Binding of a nanobody to a mycobacterial hydrogenase chaperone

The target was a HypC/HybG/HupF family hydrogenase formation chaperone from Mycobacterium sp.

Target sequence: MCLGIPGQVVRMLDGYNDQVALVDVVGEHRKVNVGMLPEETFAPGDWVIIHMGFVVEKTDKAGAEEAMAGLKLMGSGGGEPEGIN

Starting nanobody, numbered sequentially: QVQLVETGGGLVQAGGSLRLSCAASGRAISEFLVAWFRQAPGTEREFVALINKEGFTLYADSVKGRFVISRDNDKNMAYLQMNSLKSEDTAIYYCGAVGENPFFDFDNLDSYDYWGQGTQVTVSS

Predicted structure:
Amino acid sequence: MCLGIPGQVVRMLDGYNDQVALVDVVGEHRKVNVGMLPEETFAPGDWVIIHMGFVVEKTDKAGAEEAMAGLKLMGSGGGEPEGIN
Amino acid sequence: QVQLVETGGGLVQAGGSLRLSCAASGRAISEFLVAWFRQAPGTEREFVALINKEGFTLYADSVKGRFVISRDNDKNMAYLQMNSLKSEDTAIYYCGAVGENPFFDFDNLDSYDYWGQGTQVTVSS
């Protein structure tokens, strides 16, 4: 639905009332707000779709690969120097 | 072209409150995610709070529970209500805005398209 960046949850961060996760995005860890999906839980290894710093969808590896492919199509011509390895 | 102007800074006693305003012109603030950053002398500009277009918020640990970010799209304004101020809150506060950025990283200053000039907040003991 929404074009977003795929990521994989590393862990939930303490001190954010369970509202922030550390997420691996193309090899870089980013702090991401999960508050838009209050009924979801997030654990290490979970795949998510991120839009503008917020998780908008919980997904799986296949869904993450589709999202990455969509980003490469949007940014064709060298927007992303490296994809998922 | 978008311009952002911060107002509401000043001198306040520890334990006091201030409300900062970020006025947008040129485009509707409803098009943007808005963030506040701050910079104290001798430090790097650091994230304080953000509010996305849907109204969801994120706060730095150091201000959570004391600061409240909000937006009023009808007035083309964003606000930072700062309560229970401490001397360590002394800084220049900047509002930043971004429309759509697929590589948005809230901690990265380069993720934001527009910045205001900043407003000084000084908290005296």
């Amino acid at each position: 639905m929404c074009l977003g960046i795929p990521g994989q949850v590393v862990r939930m961060l303490d001190g954010y009332n369970d509202q922030v996760a550390l997420v691996d995005v193309v090899g870089e860890h980013r702090k991401v707000n999960v508050g838009m999906l209050p009924e979801e839980t997030f654990a290490p290894g979970d795949w998510v779709i991120i839009h503008m710093g917020f998780v908008v969808e919980k997904t799986d590896k296949a869904g993450a690969e589709e999202a990455m492919a969509g980003l490469k199509l949007m940014g064709s011509g060298g927007g992303e120097p490296e994809g998922i390895n | 072209q978008v311009q952002l102007v911060e107002t509401g800074g000043g001198l306040v006693q520890a334990g006091g409150s201030l409300r900062l305003s970020c006025a947008a012109s040129g485009r509707a603030i409803s098009e943007f995610l808005v963030a506040w950053f701050r910079q104290a002398p001798g430090t790097e500009r650091e994230f304080v709070a953000l509010i996305n277009k849907e109204g969801f918020t994120l706060y730095a640990d150091s201000v959570k529970g004391r600061f409240v970010i909000s937006r009023d799209n009808d007035k083309n304004m964003a606000y930072l209500q700062m309560n229970s101020l401490k001397s360590e809150d002394t800084a220049i506060y900047y509002c930043g805005a971004v429309g759509e950025n697929p590589f948005f990283d809230f901690d990265n200053l380069d993720s934001y398209d527009y910045w205001g000039q900043g407003t000084q907040v000084t908290v005296s003991s």

Every structure and binding outcome described here was computed rather than measured.

The first round replaced the nanobody's leucine 50 with phenylalanine in CDR2 and asparagine 101 with tyrosine in CDR3. The pair was predicted to diminish binding. Leu50 had rested against target Phe54, while Asn101 only grazed target Met52. The variant could not be placed reliably on the target. Either ring may have been too bulky, and the starting design remained the incumbent, the best so far.

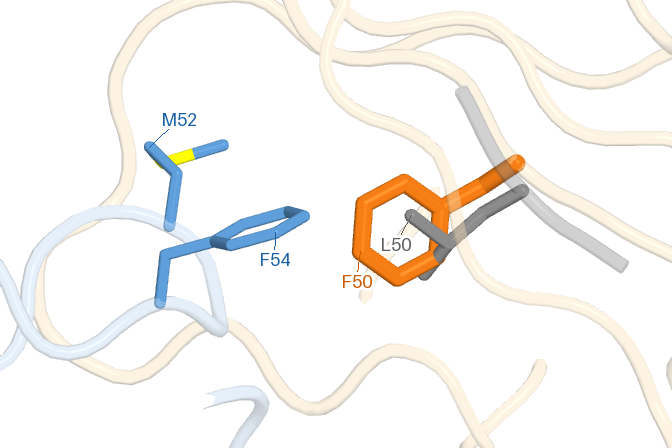
Leucine 50 to phenylalanine near target Met52 and Phe54, with the old side chain gray, the new one orange and target residues blue. Here and below, any dashes link polar atoms that lie close in one sampled model; the text goes by what most predictions agree on, which may be fewer bonds.

The second round changed lysine 53 to proline in CDR2 and phenylalanine 106 to proline in CDR3. Predicted binding diminished sharply, and no dependable complex emerged. Lys53 had made no consistent contact, but Phe106 had lain against target Lys31. Proline restricts the backbone, so either replacement could have distorted its loop.

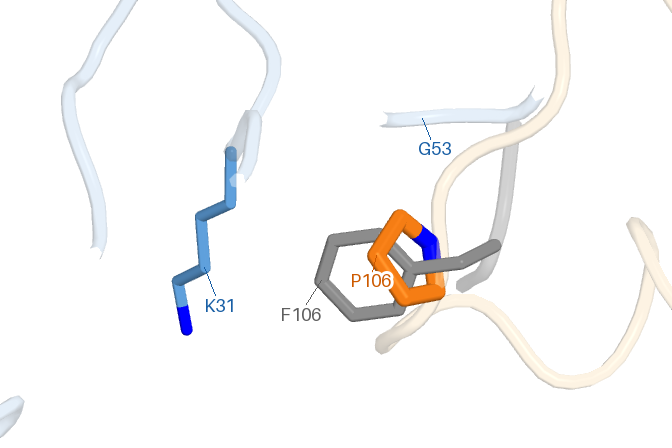
Phenylalanine 106 to proline, with target Lys31 and Gly53.

Tyrosine 59 to glutamine, in CDR2, was predicted to leave binding about the same. Both side chains merely brushed target Tyr16, suggesting that the binder's ring contributed little there. The replacement was not kept.

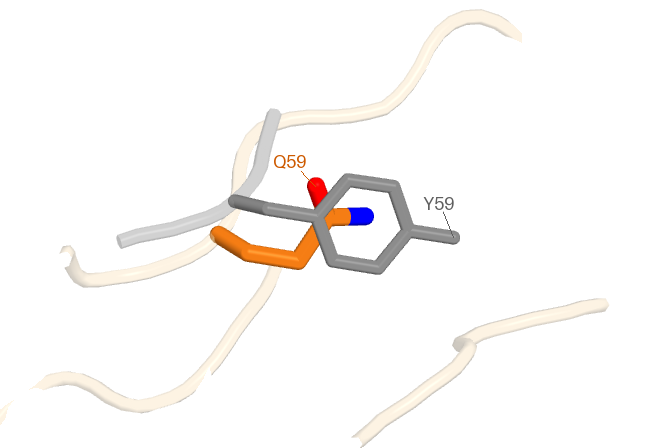
Tyrosine 59 to glutamine, with no target residue close enough to draw.

The fourth round tried asparagine 52 to aspartate, also in CDR2, and was predicted to diminish binding greatly. Asn52 had packed against target Phe54, and with aspartate the binding mode became uncertain. The two side chains are nearly the same shape, so the likely cost was burying a negative charge beside a nonpolar ring.

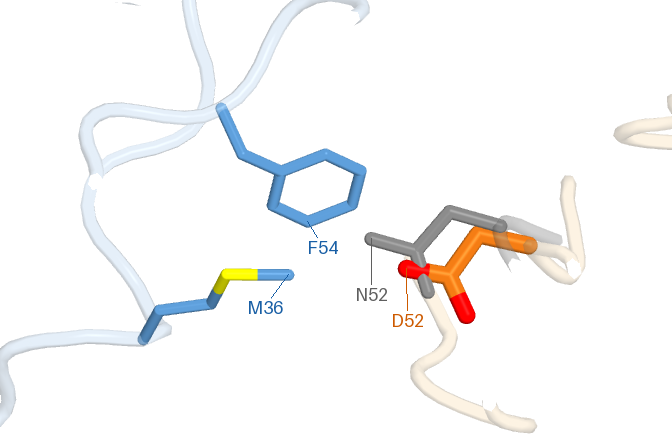
Asparagine 52 to aspartate, with target Met36 and Phe54.

In CDR3, glycine 99 to leucine made no appreciable difference to predicted binding. Like glycine, leucine made only glancing contact with target Met52, so its added hydrophobic surface apparently went unused. The incumbent stood.

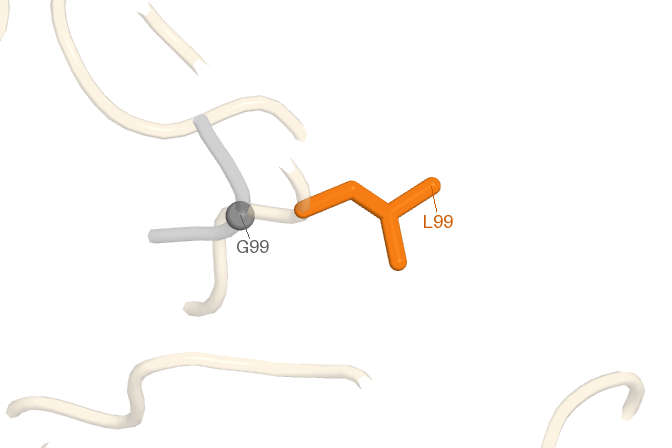
Glycine 99 to leucine, with no target residue within drawing range.

Glycine 99 to tyrosine came next, and predicted binding again held level. Even this large ring scarcely reached target Met52. The position seemed to have room to spare but little to grip, and glycine stayed.

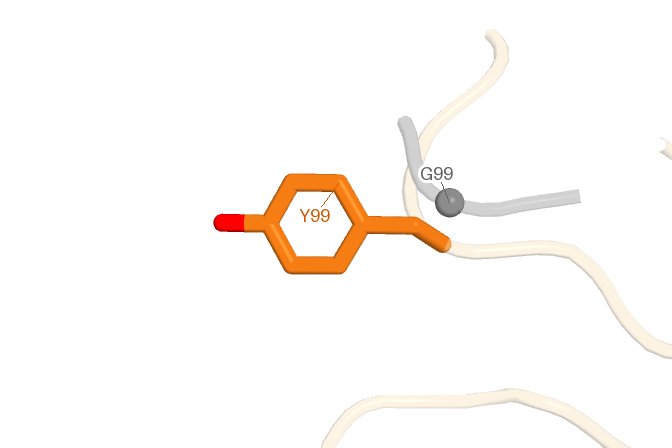
Glycine 99 to tyrosine, with no target residue near enough to show.

The seventh round, glutamate 100 to serine in CDR3, was predicted neither to boost nor to diminish binding. Glu100 had formed a hydrogen bond with target His51, whereas the shorter serine only skimmed target Met52. That bond was apparently dispensable, perhaps because water can satisfy the same polar groups. Glutamate was retained.

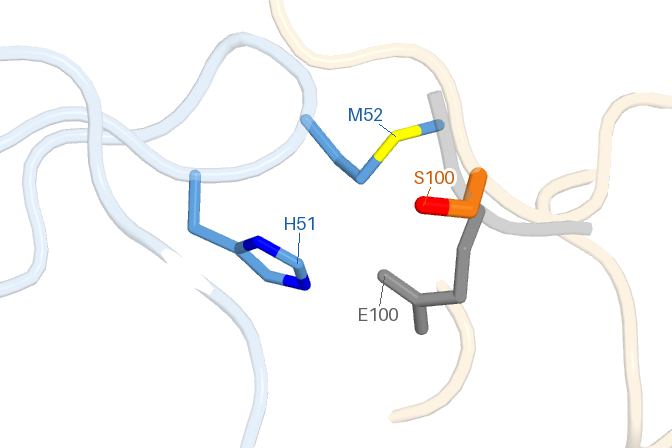
Glutamate 100 to serine, with target His51 and Met52.

Valine 98 to tryptophan was then combined with aspartate 105 to glutamine, both in CDR3. Together they were predicted to diminish binding severely, leaving no trustworthy pose. Val98 had sat against target Met52, and Asp105 at the fringe of target Arg30. Crowding by tryptophan or loss of a negative charge near the arginine could explain the result.

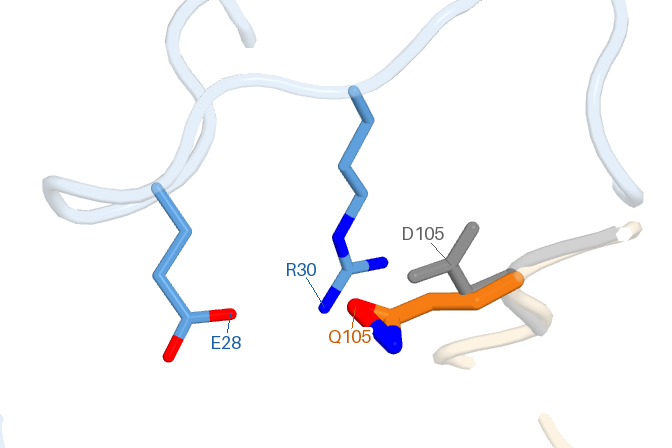
Aspartate 105 to glutamine, laid onto the earlier design's pose, with target Glu28 and Arg30.

The ninth round paired phenylalanine 56 to tryptophan in CDR2 with proline 102 to methionine in CDR3. Binding was predicted to stay much as it was. Trp56 covered the same target residues as phenylalanine: Gly35, Met36 and Phe54. Met102 packed against target Ile5, where proline had only grazed Ile5 and Leu71. Both sites seemed to accept larger nonpolar groups, but neither replacement was adopted.

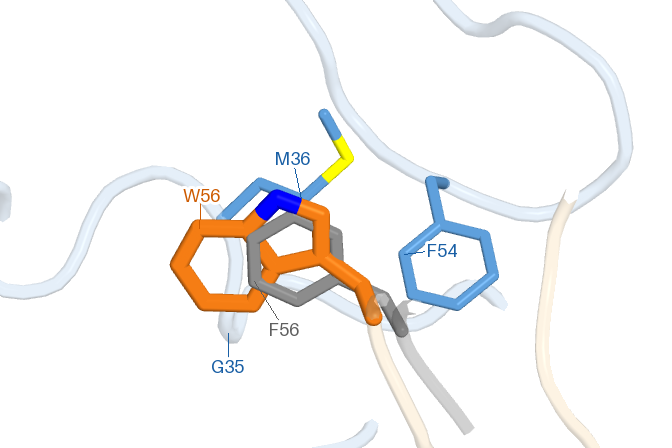
Phenylalanine 56 to tryptophan, with target Gly35, Met36 and Phe54.

Glutamate 100 to aspartate and phenylalanine 106 to leucine, both in CDR3, also left predicted binding essentially unchanged. Leu106 kept the contact with target Lys31 and added target Tyr16 and Val20. However, Asp100 lost the hydrogen bond to target His51 and only brushed Met52, and the binder's Thr57 lost its backbone hydrogen bond to target Asn33. Gains and losses may have cancelled, and the incumbent remained.

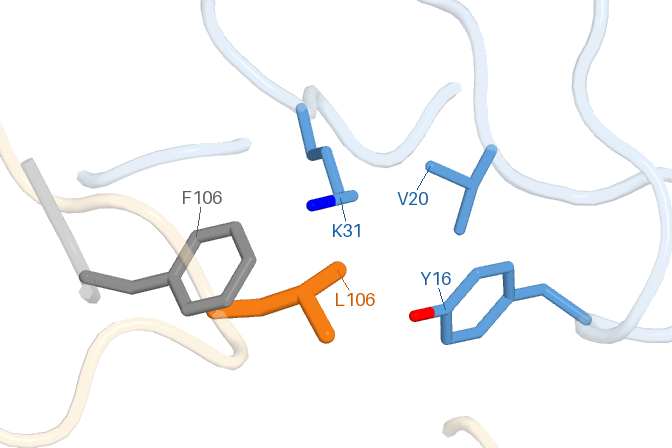
Phenylalanine 106 to leucine, with target Tyr16, Val20 and Lys31.

In the eleventh round, aspartate 107 to phenylalanine in CDR3 was predicted to boost binding. Aspartate had hardly touched target Lys31, whereas the ring packed against both Lys31 and Tyr16, plausibly exploiting the lysine's hydrocarbon stem and the tyrosine's aromatic surface. Elsewhere, the binder's framework Asp61 gained a hydrogen bond to the Tyr16 backbone, and its Phe103 gained packing on target Ile5 and a backbone hydrogen bond to target Arg30. Although the bond between Thr57 and target Asn33 was lost, this variant became the incumbent.

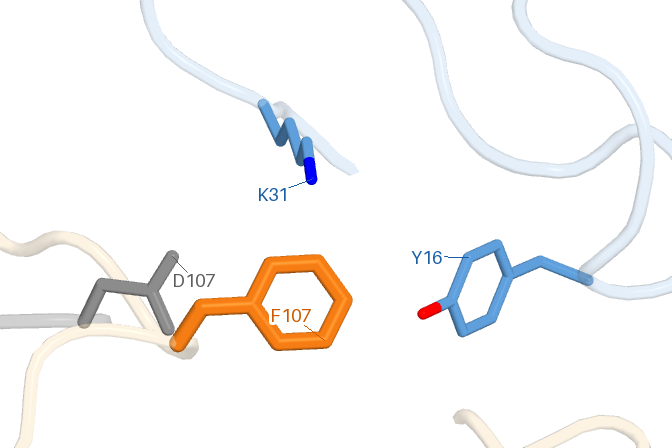
Aspartate 107 to phenylalanine, with target Tyr16 and Lys31.

Phenylalanine 107 to aspartate, together with the adjacent asparagine 108 to aspartate, was predicted to diminish binding. Neither aspartate held a stable contact, nor had Asn108. The ring's packing was gone, the binder's Leu58 left target Tyr16 and Val20, and Asp61 lost its hydrogen bond. Thr57 regained its bond and the binder's Phe104 met target Gly53, but these apparently did not make up for the losses around Tyr16. Phe107 was kept.

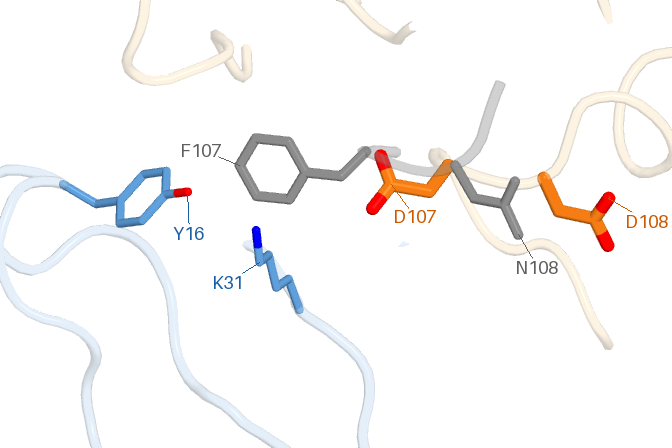
Phenylalanine 107 to aspartate and asparagine 108 to aspartate, with target Tyr16 and Lys31.

The thirteenth round changed proline 102 to glutamate and phenylalanine 103 to tyrosine in CDR3. Predicted binding diminished steeply, with no convincing arrangement of the complex. Both original residues had packed against target Ile5, and Phe103 also against target Arg30. A charge or a hydroxyl may have been poorly suited to the nonpolar surface around Ile5, though this round could not tell which.

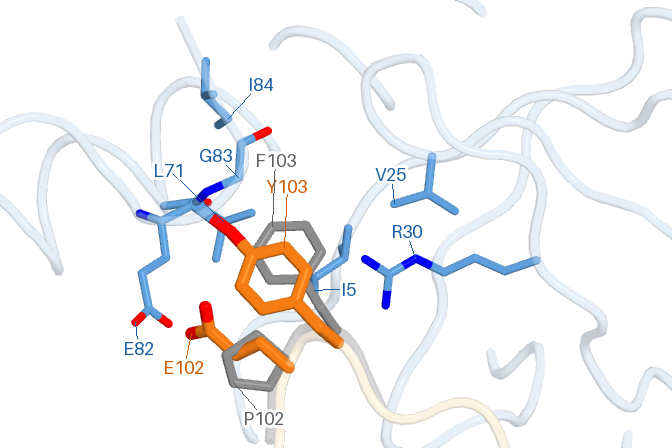
Proline 102 to glutamate and phenylalanine 103 to tyrosine, with target residues including Ile5, Val25, Arg30 and Leu71.

In CDR2, phenylalanine 56 to tyrosine with leucine 58 to arginine was predicted to diminish binding heavily. Phe56 had covered target Met36 and Phe54, and Leu58 target Tyr16 and Val20. The variant had no reliable pose. Both replacements brought polar groups to largely hydrophobic contacts, and either could have been responsible.

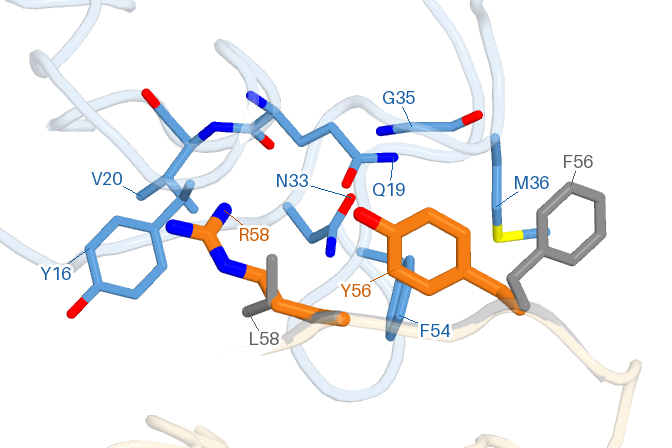
Phenylalanine 56 to tyrosine and leucine 58 to arginine, laid onto the earlier design's pose, with target residues including Tyr16, Val20, Met36 and Phe54.

Leucine 33 to proline, in CDR1, was predicted to diminish binding greatly, and the pose became uncertain. Leu33 had only light contact with target Met52 and Phe54 in the incumbent, too little to explain the result. Proline may instead have disturbed the nanobody's own backbone.

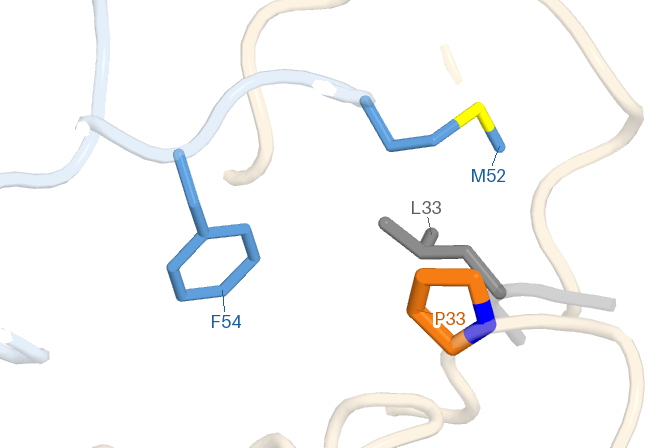
Leucine 33 to proline, with target Met52 and Phe54.

The sixteenth round joined phenylalanine 103 to proline with phenylalanine 106 to leucine in CDR3. The prediction was for much diminished binding, without a credible complex. Phe103 had packed against target Ile5 and Arg30 and formed a backbone hydrogen bond with Arg30, while Phe106 lay against target Lys31 and Val32. Since Leu106 had been tolerated in an earlier design, suspicion fell on proline, which lacks both the ring and a backbone amide hydrogen.

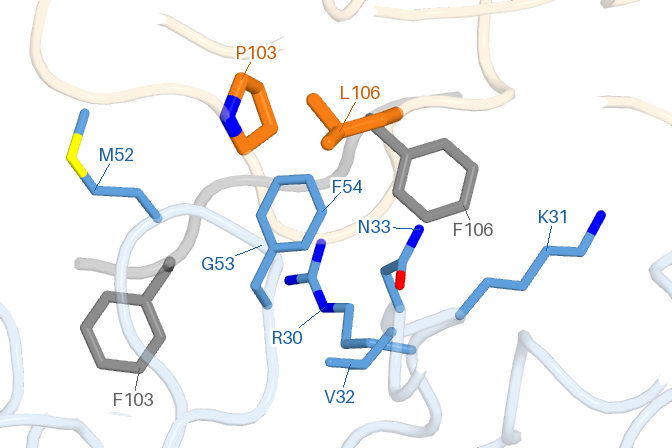
Phenylalanine 103 to proline and phenylalanine 106 to leucine, with target residues including Arg30, Lys31 and Val32.

Proline 102 to leucine and phenylalanine 103 to tyrosine were then tried together in CDR3. They were predicted to boost binding and gave a new incumbent. Leu102 reached target Leu71, in a helix, as well as Ile5, on a strand. Tyr103 kept the Ile5 contact and the backbone hydrogen bond to target Arg30, though not the packing on Arg30. This variant differed from the thirteenth only in having leucine rather than glutamate at 102, which suggested a need for nonpolar character there. Whether tyrosine itself helped was unresolved.

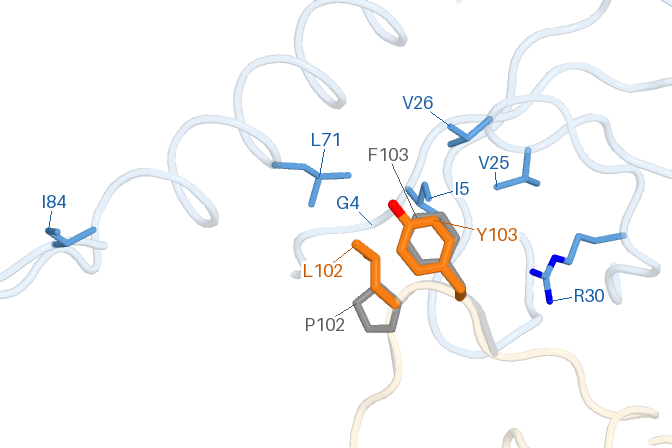
Proline 102 to leucine and phenylalanine 103 to tyrosine, with target residues including Ile5, Val25, Arg30 and Leu71.

The eighteenth round combined aspartate 105 to glutamate with phenylalanine 107 to aspartate in CDR3. This pair was predicted to boost binding greatly and was carried forward. Where Asp105 had just grazed target Arg30, the longer Glu105 packed against it, formed a salt bridge with it and hydrogen bonded to the backbone of target Lys31. Asp107 traded the ring's packing for a salt bridge with Lys31. The binder's Phe106 now met target Tyr16, Leu33 packed against target Met52, and Tyr103 reached target Val25 while losing its backbone hydrogen bond. Asp107 had formed no such bridge in earlier designs, so its value probably depended on the surrounding loop.

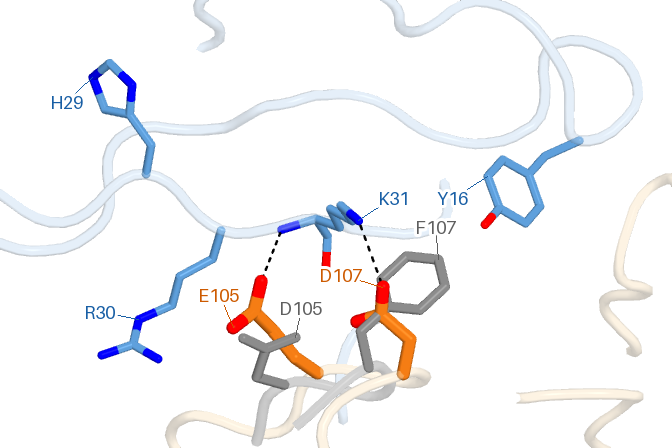
Aspartate 105 to glutamate and phenylalanine 107 to aspartate, with target Tyr16, His29, Arg30 and Lys31.

This variant was the best overall, with a confidently modelled interface and binding predicted to be far stronger than at the start. It differed from the starting nanobody at Leu102, Tyr103 and Glu105, position 107 having returned to aspartate.

Final sequence: QVQLVETGGGLVQAGGSLRLSCAASGRAISEFLVAWFRQAPGTEREFVALINKEGFTLYADSVKGRFVISRDNDKNMAYLQMNSLKSEDTAIYYCGAVGENLYFEFDNLDSYDYWGQGTQVTVSS

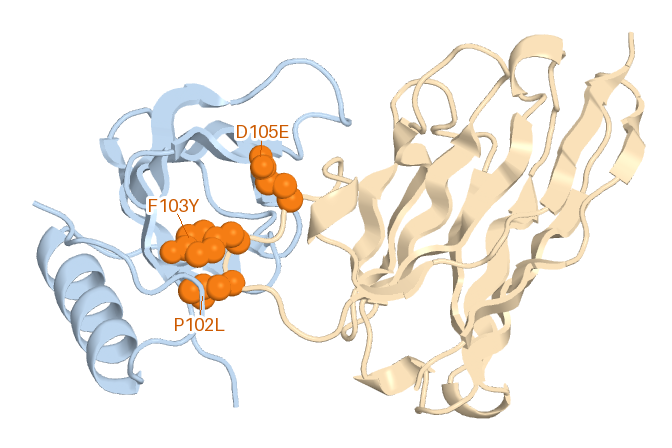
The final complex, with the target pale blue, the binder pale orange and side chains that differ from the start as orange spheres.

For this target, the predictions favor a CDR3 that combines hydrophobic packing with well-placed negative charge. Leucine at 102 and an aromatic residue at 103 cover target Ile5, Val25 and Leu71. Glutamate at 105, together with aspartate at 107, pairs with target Arg30 and Lys31, while a hydrophobic residue at 106 lies against Tyr16, Val20 and Lys31. The rest of the interface is best kept largely uncharged: the binder's Leu50, Asn52 and Phe56 around target Phe54, its Leu33, Val98 and Phe104 against Met52, and its Leu58 against Tyr16 and Val20. Positions 59, 99 and 100 appear tolerant but offered no gain.

The predictions argue against negative charge at 52 or 102 and against proline at 33. Judged only from paired replacements, they also discourage proline at 53, 103 or 106, large rings at 50, 98 or 101, and added polarity at 56 or 58.